# Designing a nanobody against the strands of CcmA

The site on CcmA, an integral membrane protein involved in cell shape determination in Leptospiraceae, poses a chemical problem: its strands display mostly polar side chains, including glutamates, asparagines, a histidine and an arginine. Water already satisfies such groups, so a binder that covers them must repay the cost of displacing it.

The target sequence: MAAKESRRRGEATVFASGSAFKGNLQFARPLKIQGKYEGEIKGTDALEIGPQAKIQAHIEATHVVVFGHVTGNVVATEKVELRQGATLIGNIRAPKLEIDDGVIFEGQCEMKQNAQLEKAS

The starting nanobody: QVQLVESGGGSVQAGGSLRLSCAASGKTSSIKAMGWFRQAPGKEREGVAALHVREGFTYYADSVKGRFTVSLDNAKNTVYLQMNSLKPEDTALYYCAAAGPNPYNPLKPELYDYWGQGTQVTVSA

Backbone model:
């Protein structure tokens, strides 16, 4: 029996076009989603949303690059990029935001971490 | 595992103010969003105002923007709804709700796991 080849280090996980998942996803290595996802996506590395992807999720990552359609909030510790063809409906919180021409973005963008919540009167 | 108790409802004349409170108890560390919903007689339950507990994003229905403010006291696990400039069309049973997973649309009642029993708000002309 041939030994199973060791997995390549640093490679991104890819959810291929045509996939559909629902739930709470955690990831610690680069992730690319090219299909449908509904729920929460929380990770400690980069996330790429492919051009055919349709995402309904609250998203947390270090970098988020969007080519496809996202409904939900995006919280990035380093950067959000909305590339040509992207649609994002929701709020963004990130230190840096890049938006290409022709992107559809509906929501608020905060370029800093936590907004102060109103306390009890 | 999470109990929600609303208070602060009542009757007021148009133009008045009310402040609703919702205290959460039980397994509150699992709550990632809290919100206020309302249901008038003959209508579907609708989202009014909500927030994400950790992230602090707030959300308001168009009909209440500028008049209502949602806020959270984390130390007391209590969410508030300050309702100003009340109108007769704000008359409804108001519910507090909480979600374990962060909802991608915080004003969507289907995404909330825990519900209070509601508190009546009545606004007379």
């Amino acid at each position: 029996m041939a030994a199973k080849e060791s997995r390549r280090r640093g490679e991104a996980t890819v959810f291929a076009s045509g996939s559909a998942f629902k739930g709470n996803l955690q990831f610690a290595r680069p992730l690319k989603i090219q299909g449908k996802y509904e729920g929460e996506i929380k990770g400690t590395d980069a996330l790429e949303i492919g051009p055919q992807a349709k995402i309904q999720a609250h998203i947390e990552a270090t970098h988020v690059v969007v080519f496809g359609h996202v409904t939900g909030n995006v919280v990035a510790t380093e950067k959000v990029e909305l590339r040509q063809g992207a649609t994002l409906i929701g709020n963004i919180r990130a230190p840096k935001l890049e938006i290409d021409d022709g992107v559809i973005f509906e929501g608020q963008c905060e370029m800093k971490q936590n907004a102060q919540l109103e306390k009890a009167s | 595992q999470v109990q929600l108790v609303e208070s602060g409802g009542g009757s007021v004349q148009a133009g008045g103010s009310l402040r609703l409170s919702c205290a959460a108890s039980g397994k509150t560390s699992s709550i990632k969003a809290m919100g206020w919903f309302r249901q008038a007689p003959g209508k579907e339950r609708e989202g009014v105002a909500a927030l994400h507990v950790r992230e602090g994003f707030t959300y308001y229905a168009d009909s209440v923007k500028g008049r209502f403010t949602v806020s959270l006291d984390n130390a007391k696990n209590t969410v508030y709804l300050q309702m100003n400039s009340l109108k007769p069309e704000d008359t409804a049973l108001y519910y507090c709700a909480a979600a374990g997973p962060n909802p991608y649309n915080p004003l969507k009642p289907e995404l909330y796991d825990y519900w209070g029993q509601g508190t009546q708000v009545t606004v007379s002309a």

Every structure and every effect on binding here is a computational judgment, not a measurement. Residues are numbered sequentially along each chain, not by an antibody scheme, and all swaps are in the nanobody.

At the start, the nanobody's CDR2 loop hydrogen-bonds to target N73 through H52 and Y59. In the same loop, R54 forms a salt bridge with target E60, E55 hydrogen-bonds to target H58, and F57 rests on the strands. In CDR3, N102 lies against target E40 and H58, and Y104 against target E38, Q56 and A57. K32 of CDR1 pairs with target E40, close to the like charge of target K42.

## CDR2 and the surface around target N73

The first mutant carries H52->F. It is predicted to bind more weakly than the starting design, which we keep. Binder H52 hydrogen-bonds to target N73, whereas phenylalanine offers a ring with no donor or acceptor. Losing that polar partner may be the cost, but the mutant has no reliable modelled placement in which to check.

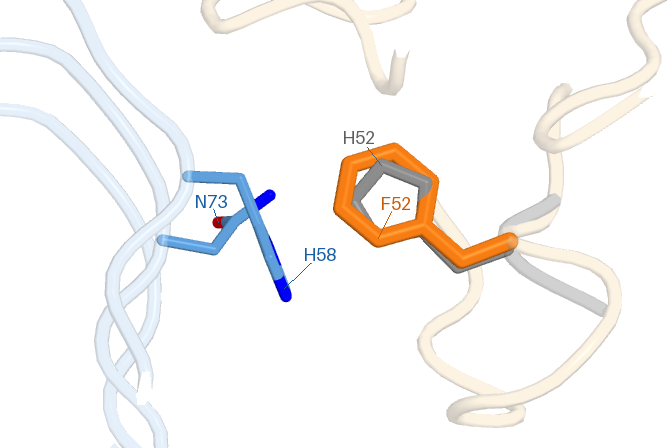
H52->F near target H58 and N73, with the old side chain in gray, the new one in orange and target residues in blue. Only one of the repeated predictions is pictured each time, with dashes for its possible hydrogen bonds; the discussion ignores those that don't recur across predictions.

Should F57->W in CDR2 and L111->Q in CDR3 be adopted, the target is expected to be held more tightly. Both swaps carry forward. Tryptophan covers target N73, V75, N91 and R93, as phenylalanine does, and adds a hydrogen bond to target E110, an acceptor well suited to the indole NH. Elsewhere, binder P101 settles against target N24, and binder N102 gains a hydrogen bond to target H58. Binder position 111 makes no lasting contact before or after, so tryptophan is the likelier contributor, though the pair is not separated.

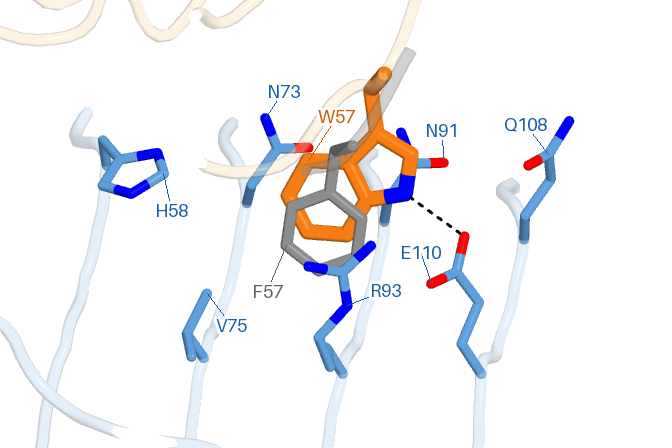
F57->W among target N73, V75, N91, R93 and E110.

R54->W is predicted to render the nanobody far less potent at binding than the best design so far, so arginine stays. Binder R54 makes a salt bridge with target E60 and a hydrogen bond to the backbone of target Q116, while the mutant finds no dependable pose. Either the lost charge or the bulk of a rigid ring could be responsible.

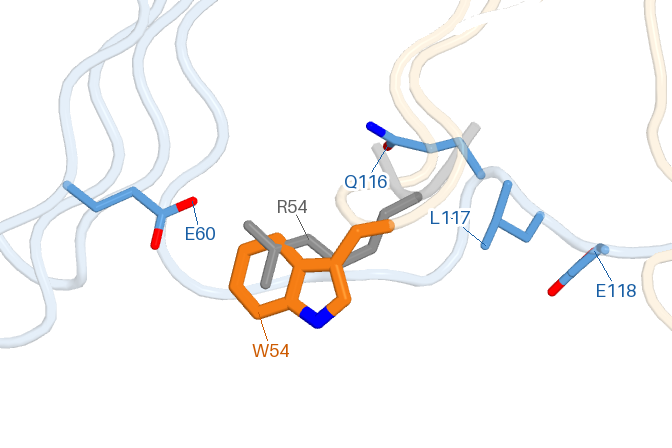
R54->W with target E60, Q116, L117 and E118.

Next comes W57->Y. This mutant is computed to bind far more weakly than the best design so far and is dropped. Its placement is uncertain, but tyrosine is smaller and holds its donor in a different spot. It plausibly cannot both cover the patch around target V75 and reach target E110 as tryptophan does.

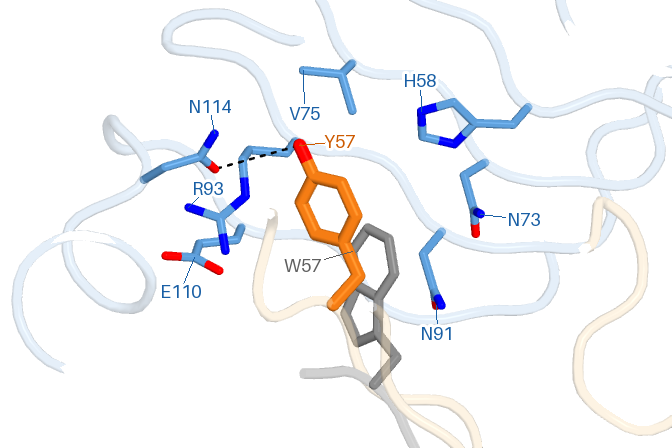
W57->Y among target N73, V75, N91, R93 and E110.

## CDR3 and CDR2 around target H58

If N102->R and Y104->I are adopted in CDR3, the predicted grip becomes far weaker, so neither is kept. Binder N102 makes a backbone hydrogen bond with target E40, and both touches and hydrogen-bonds to target H58. Binder Y104 lies across target E38, Q56 and A57, hydrogen-bonding to the glutamate. The mutant cannot be placed reliably. Arginine may be too long for the space, and isoleucine has neither a flat ring nor a hydroxyl.

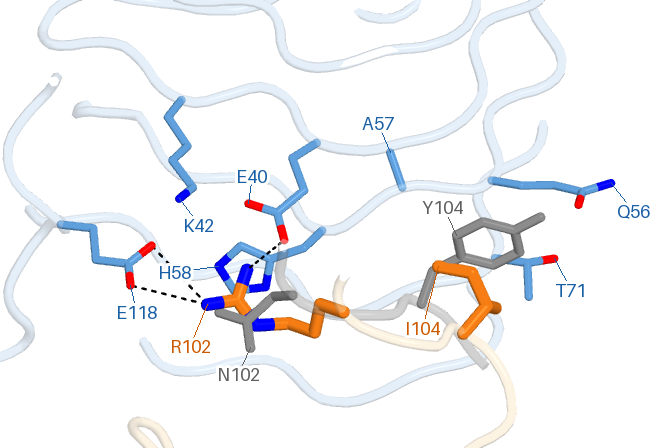
N102->R and Y104->I with target E40, K42, Q56, A57 and H58.

E55->D with W57->F is expected to make the nanobody a far poorer binder, and the pair is discarded. Binder E55 hydrogen-bonds to target H58 and makes a backbone hydrogen bond with target R93, while sitting near the like charge of target E60. Aspartate keeps that charge on a shorter arm, and phenylalanine cannot donate a hydrogen bond to target E110. No trustworthy pose emerges, and either swap could matter.

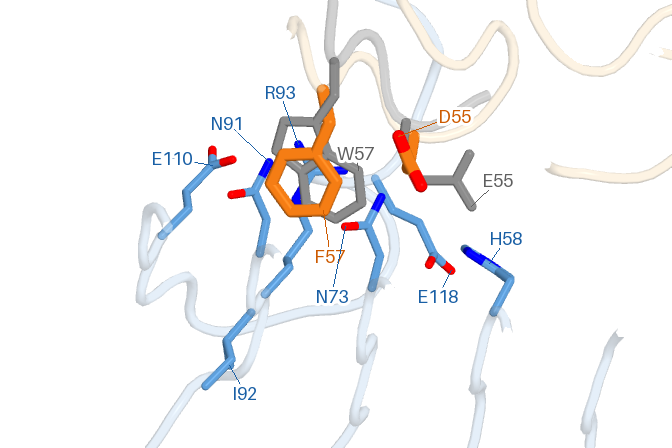
E55->D and W57->F with target H58, N73, R93 and E110.

Now consider E55->S with N102->D. Modelled binding is far weaker than for the best design so far, which stands. Both original residues hydrogen-bond to target H58, and the mutant has no settled position. Serine may fall short of the histidine, while aspartate brings a negative charge toward target E40 and E60.

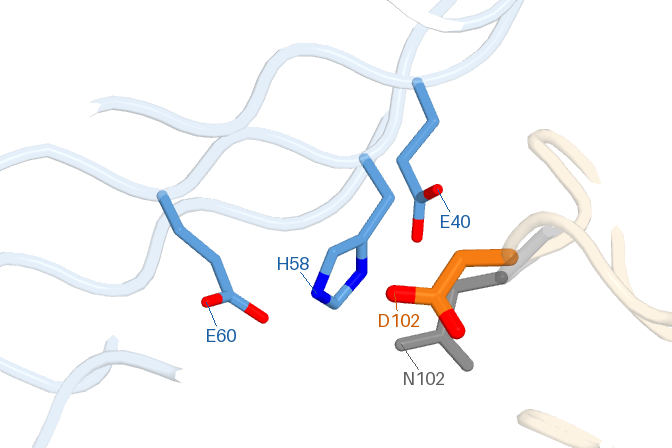
N102->D laid onto the earlier design's pose, beside target E40, H58 and E60.

Should N102->A and Y104->I be adopted, the target is predicted to be held far more weakly, and we pass over both. The complex is too uncertain to inspect. Alanine is unlikely to crowd anything, so excess bulk at binder position 102 is a poor explanation here. Loss of the amide beside target H58, loss of the tyrosine beside target E38, or both may be responsible.

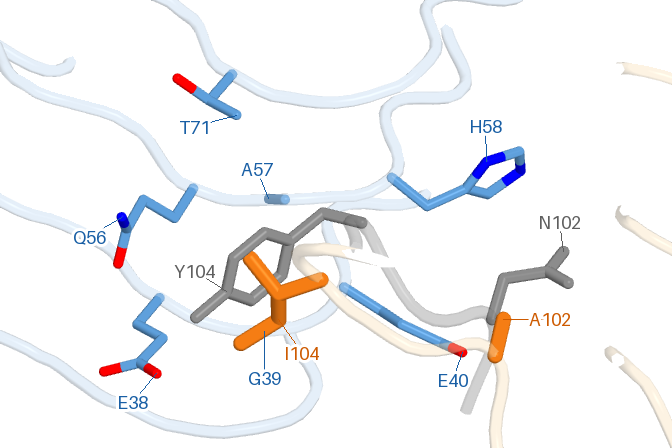
N102->A and Y104->I with target E38, E40, Q56, A57 and H58.

Y59->S in CDR2 with Y104->Q in CDR3 is computed to leave the nanobody far less able to bind, so both tyrosines stay. Binder Y59 hydrogen-bonds to target N73 and N91, and binder Y104 to target E38. The replacements are still polar, yet yield no convincing pose. Perhaps the rings are needed to supply surface and hold their hydroxyls at the proper distance, though we cannot tell which ring matters more.

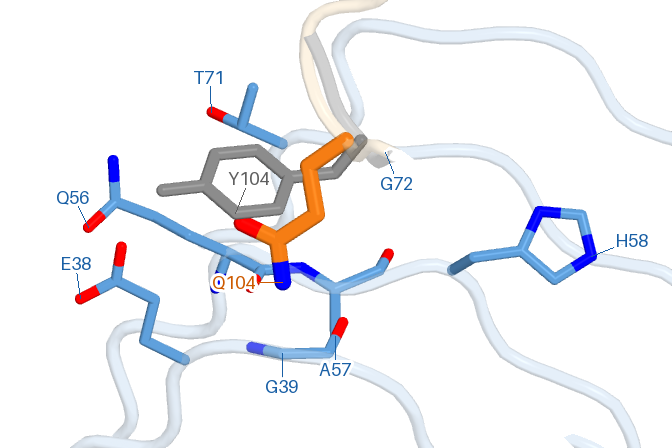
Y104->Q laid onto the earlier design's pose, near target E38, Q56, A57 and T71.

## CDR2 facing target E60, N73 and R93

The next mutant combines H52->D and R54->G. It is predicted to bind more strongly than the best design so far and takes its place. Binder D52 only grazes target N73, where histidine makes a hydrogen bond, and G54 gives up arginine's links to target E60 and Q116.

The gains appear elsewhere. Binder E55 now rests on target V75 and forms a salt bridge with target R93, and binder N102 trades its hydrogen bond to target H58 for one to target K42. Smaller residues may let the loop settle differently. Neither swap is isolated, but the salt bridge to target E60 is evidently dispensable in this setting.

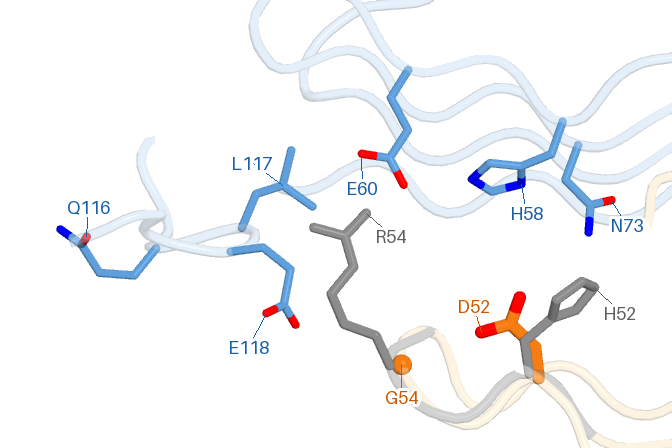
H52->D and R54->G with target H58, E60, N73 and Q116.

If the reversions D52->H and W57->F are made together, the expected hold is far weaker, so D52 and W57 remain. Histidine recovers its hydrogen bond to target N73. Phenylalanine still touches target N91, R93 and E110, but loses the hydrogen bond to that glutamate and the packing against target N73, V75 and I92. Binder N102 also loses its bond to target K42 and exchanges its backbone hydrogen bond with target E40 for a side-chain one. The shrunken aromatic footprint is a plausible cause, although histidine may contribute.

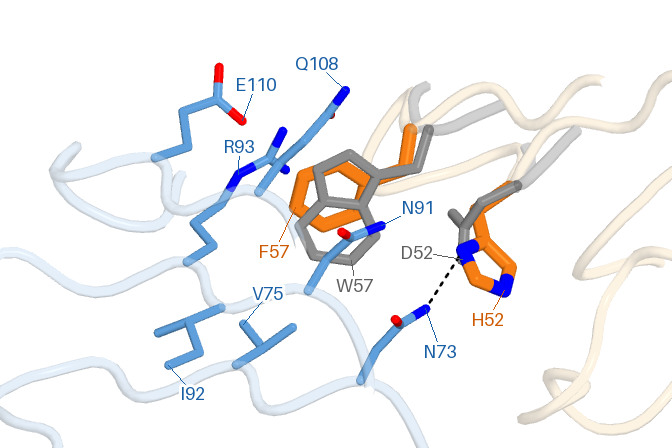
D52->H and W57->F with target N73, V75, N91, I92, R93 and E110.

## CDR3 beside target E40

P101->N with N102->Q is predicted to make binding far less potent, and neither swap is retained. Binder N101 hydrogen-bonds to target N24, which proline simply leans on. Binder Q102 keeps the backbone bond with target E40 and packs against target E40 and H58, but loses the bond to target K42. Binder W57 also stops packing against target E110. A looser loop or an overlong amide may outweigh the new hydrogen bond.

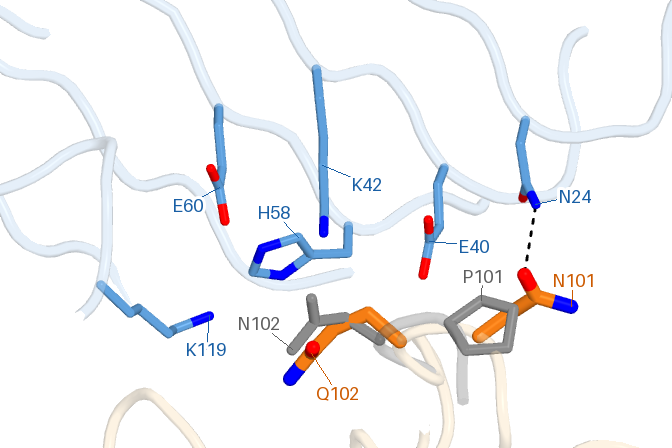
P101->N and N102->Q with target N24, E40, K42 and H58.

Take N102->R with Y104->Q. This mutant is modelled as binding far more weakly than the best design so far and is set aside. With no reliable pose, we reason from the old contacts. Arginine would put a positive charge where asparagine hydrogen-bonds to target K42, and glutamine removes the ring lying over target E38, Q56 and A57.

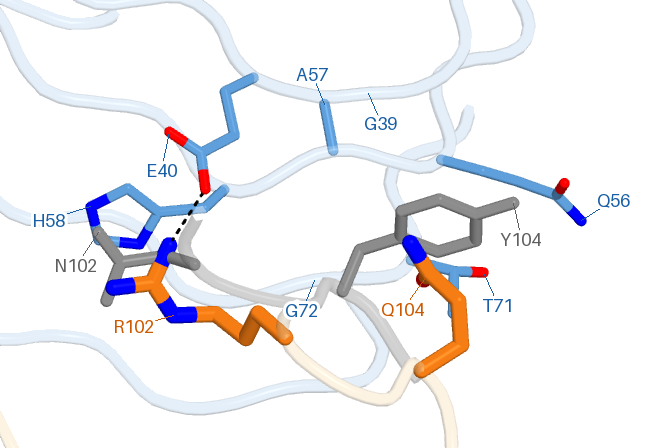
N102->R and Y104->Q with target E40, Q56, A57 and H58.

## Loop positions near target R93, E40 and H58

Should E55->L in CDR2 and E110->S in the binder's CDR3 be adopted, the target is predicted to be held more tightly. Both carry forward. Binder E55 packs against target V75 and R93 and forms a salt bridge with the arginine, whereas leucine shows only a backbone hydrogen bond with it. Binder D52 gains a hydrogen bond to target N73, and binder position 110 has no persistent contact either way. The contacts explain little, though shedding two negative charges may help against a glutamate-rich surface.

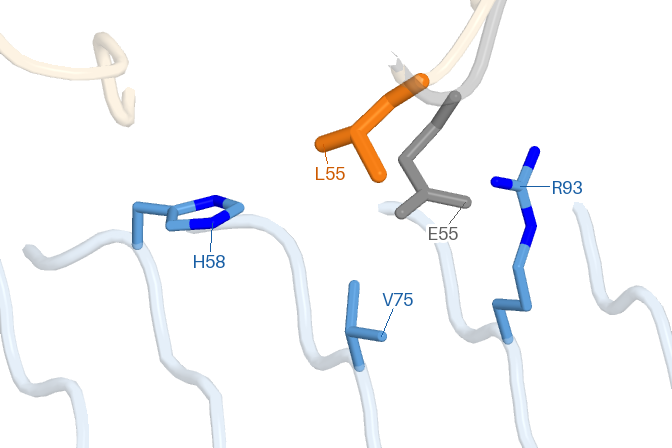
E55->L beside target H58, V75 and R93.

P101->K in CDR3 is expected to render the nanobody more potent at binding, and this mutant becomes the best design so far. By this stage proline only brushes target N24 and E40, while lysine packs against the glutamate. Its long, positively charged side chain plausibly suits that acidic neighbor, although no salt bridge is seen.

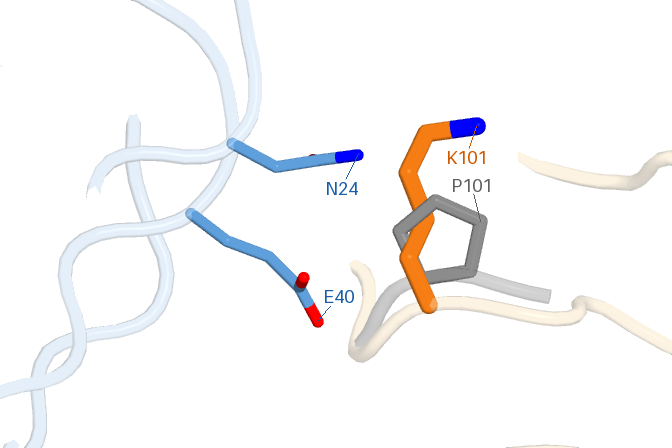
P101->K beside target N24 and E40.

Consider G54->S in CDR2 with P103->A in CDR3. This mutant is computed to bind far more weakly than the best design so far and is rejected. Binder position 54 has no stable contact in either form, and position 103 merely shifts from grazing target H58 to grazing target N73. These contacts do not explain the loss. Glycine permits unusual backbone angles and proline restricts them, so altered loop shape is a reasonable guess.

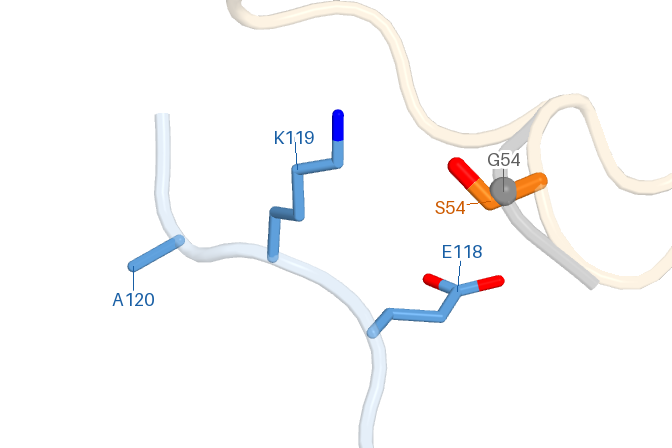
G54->S with target E118, K119 and A120.

## The whole interface

The best design overall carries H52->D, R54->G, E55->L, F57->W, P101->K, E110->S and L111->Q. It is predicted to bind far more strongly than the start, with a confidently modelled interface.

Its sequence: QVQLVESGGGSVQAGGSLRLSCAASGKTSSIKAMGWFRQAPGKEREGVAALDVGLGWTYYADSVKGRFTVSLDNAKNTVYLQMNSLKPEDTALYYCAAAGKNPYNPLKPSQYDYWGQGTQVTVSA

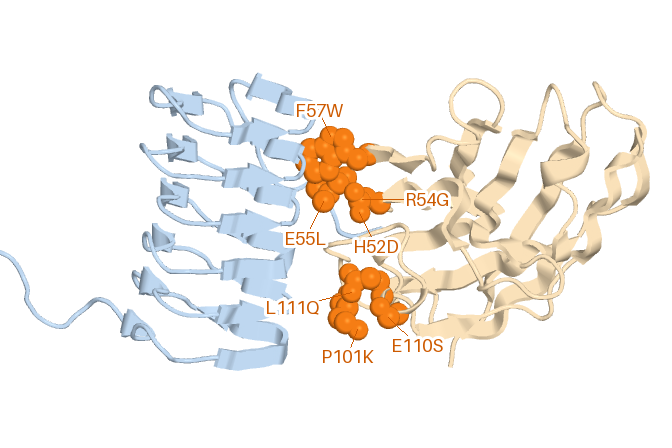
The final complex, with the target in pale blue, the binder in pale orange and side chains that differ from the start as orange spheres.

The predictions favor broad aromatic side chains that also make hydrogen bonds. Binder W57 is the clearest case, covering target N73, V75, N91, I92 and R93 while bonding to target E110. Binder Y104 plays a similar part around target E38, and binder Y59 joins D52 in bonding to target N73. At binder 102, a short neutral amide fits among target E40, K42 and H58, and at binder 101 lysine suits target E40. Support for Y59, N102 and Y104 comes from their contacts and from paired swaps only.

With the same caution about pairs, the predictions favor glycine at binder 54, leucine at 55 and proline at 103. They disfavor phenylalanine at 52, tryptophan at 54, smaller rings at 57, and every tested combination that replaces N102 or Y104. On this polar surface, they reward keeping the aromatic packing and its hydrogen bonds more than keeping every salt bridge.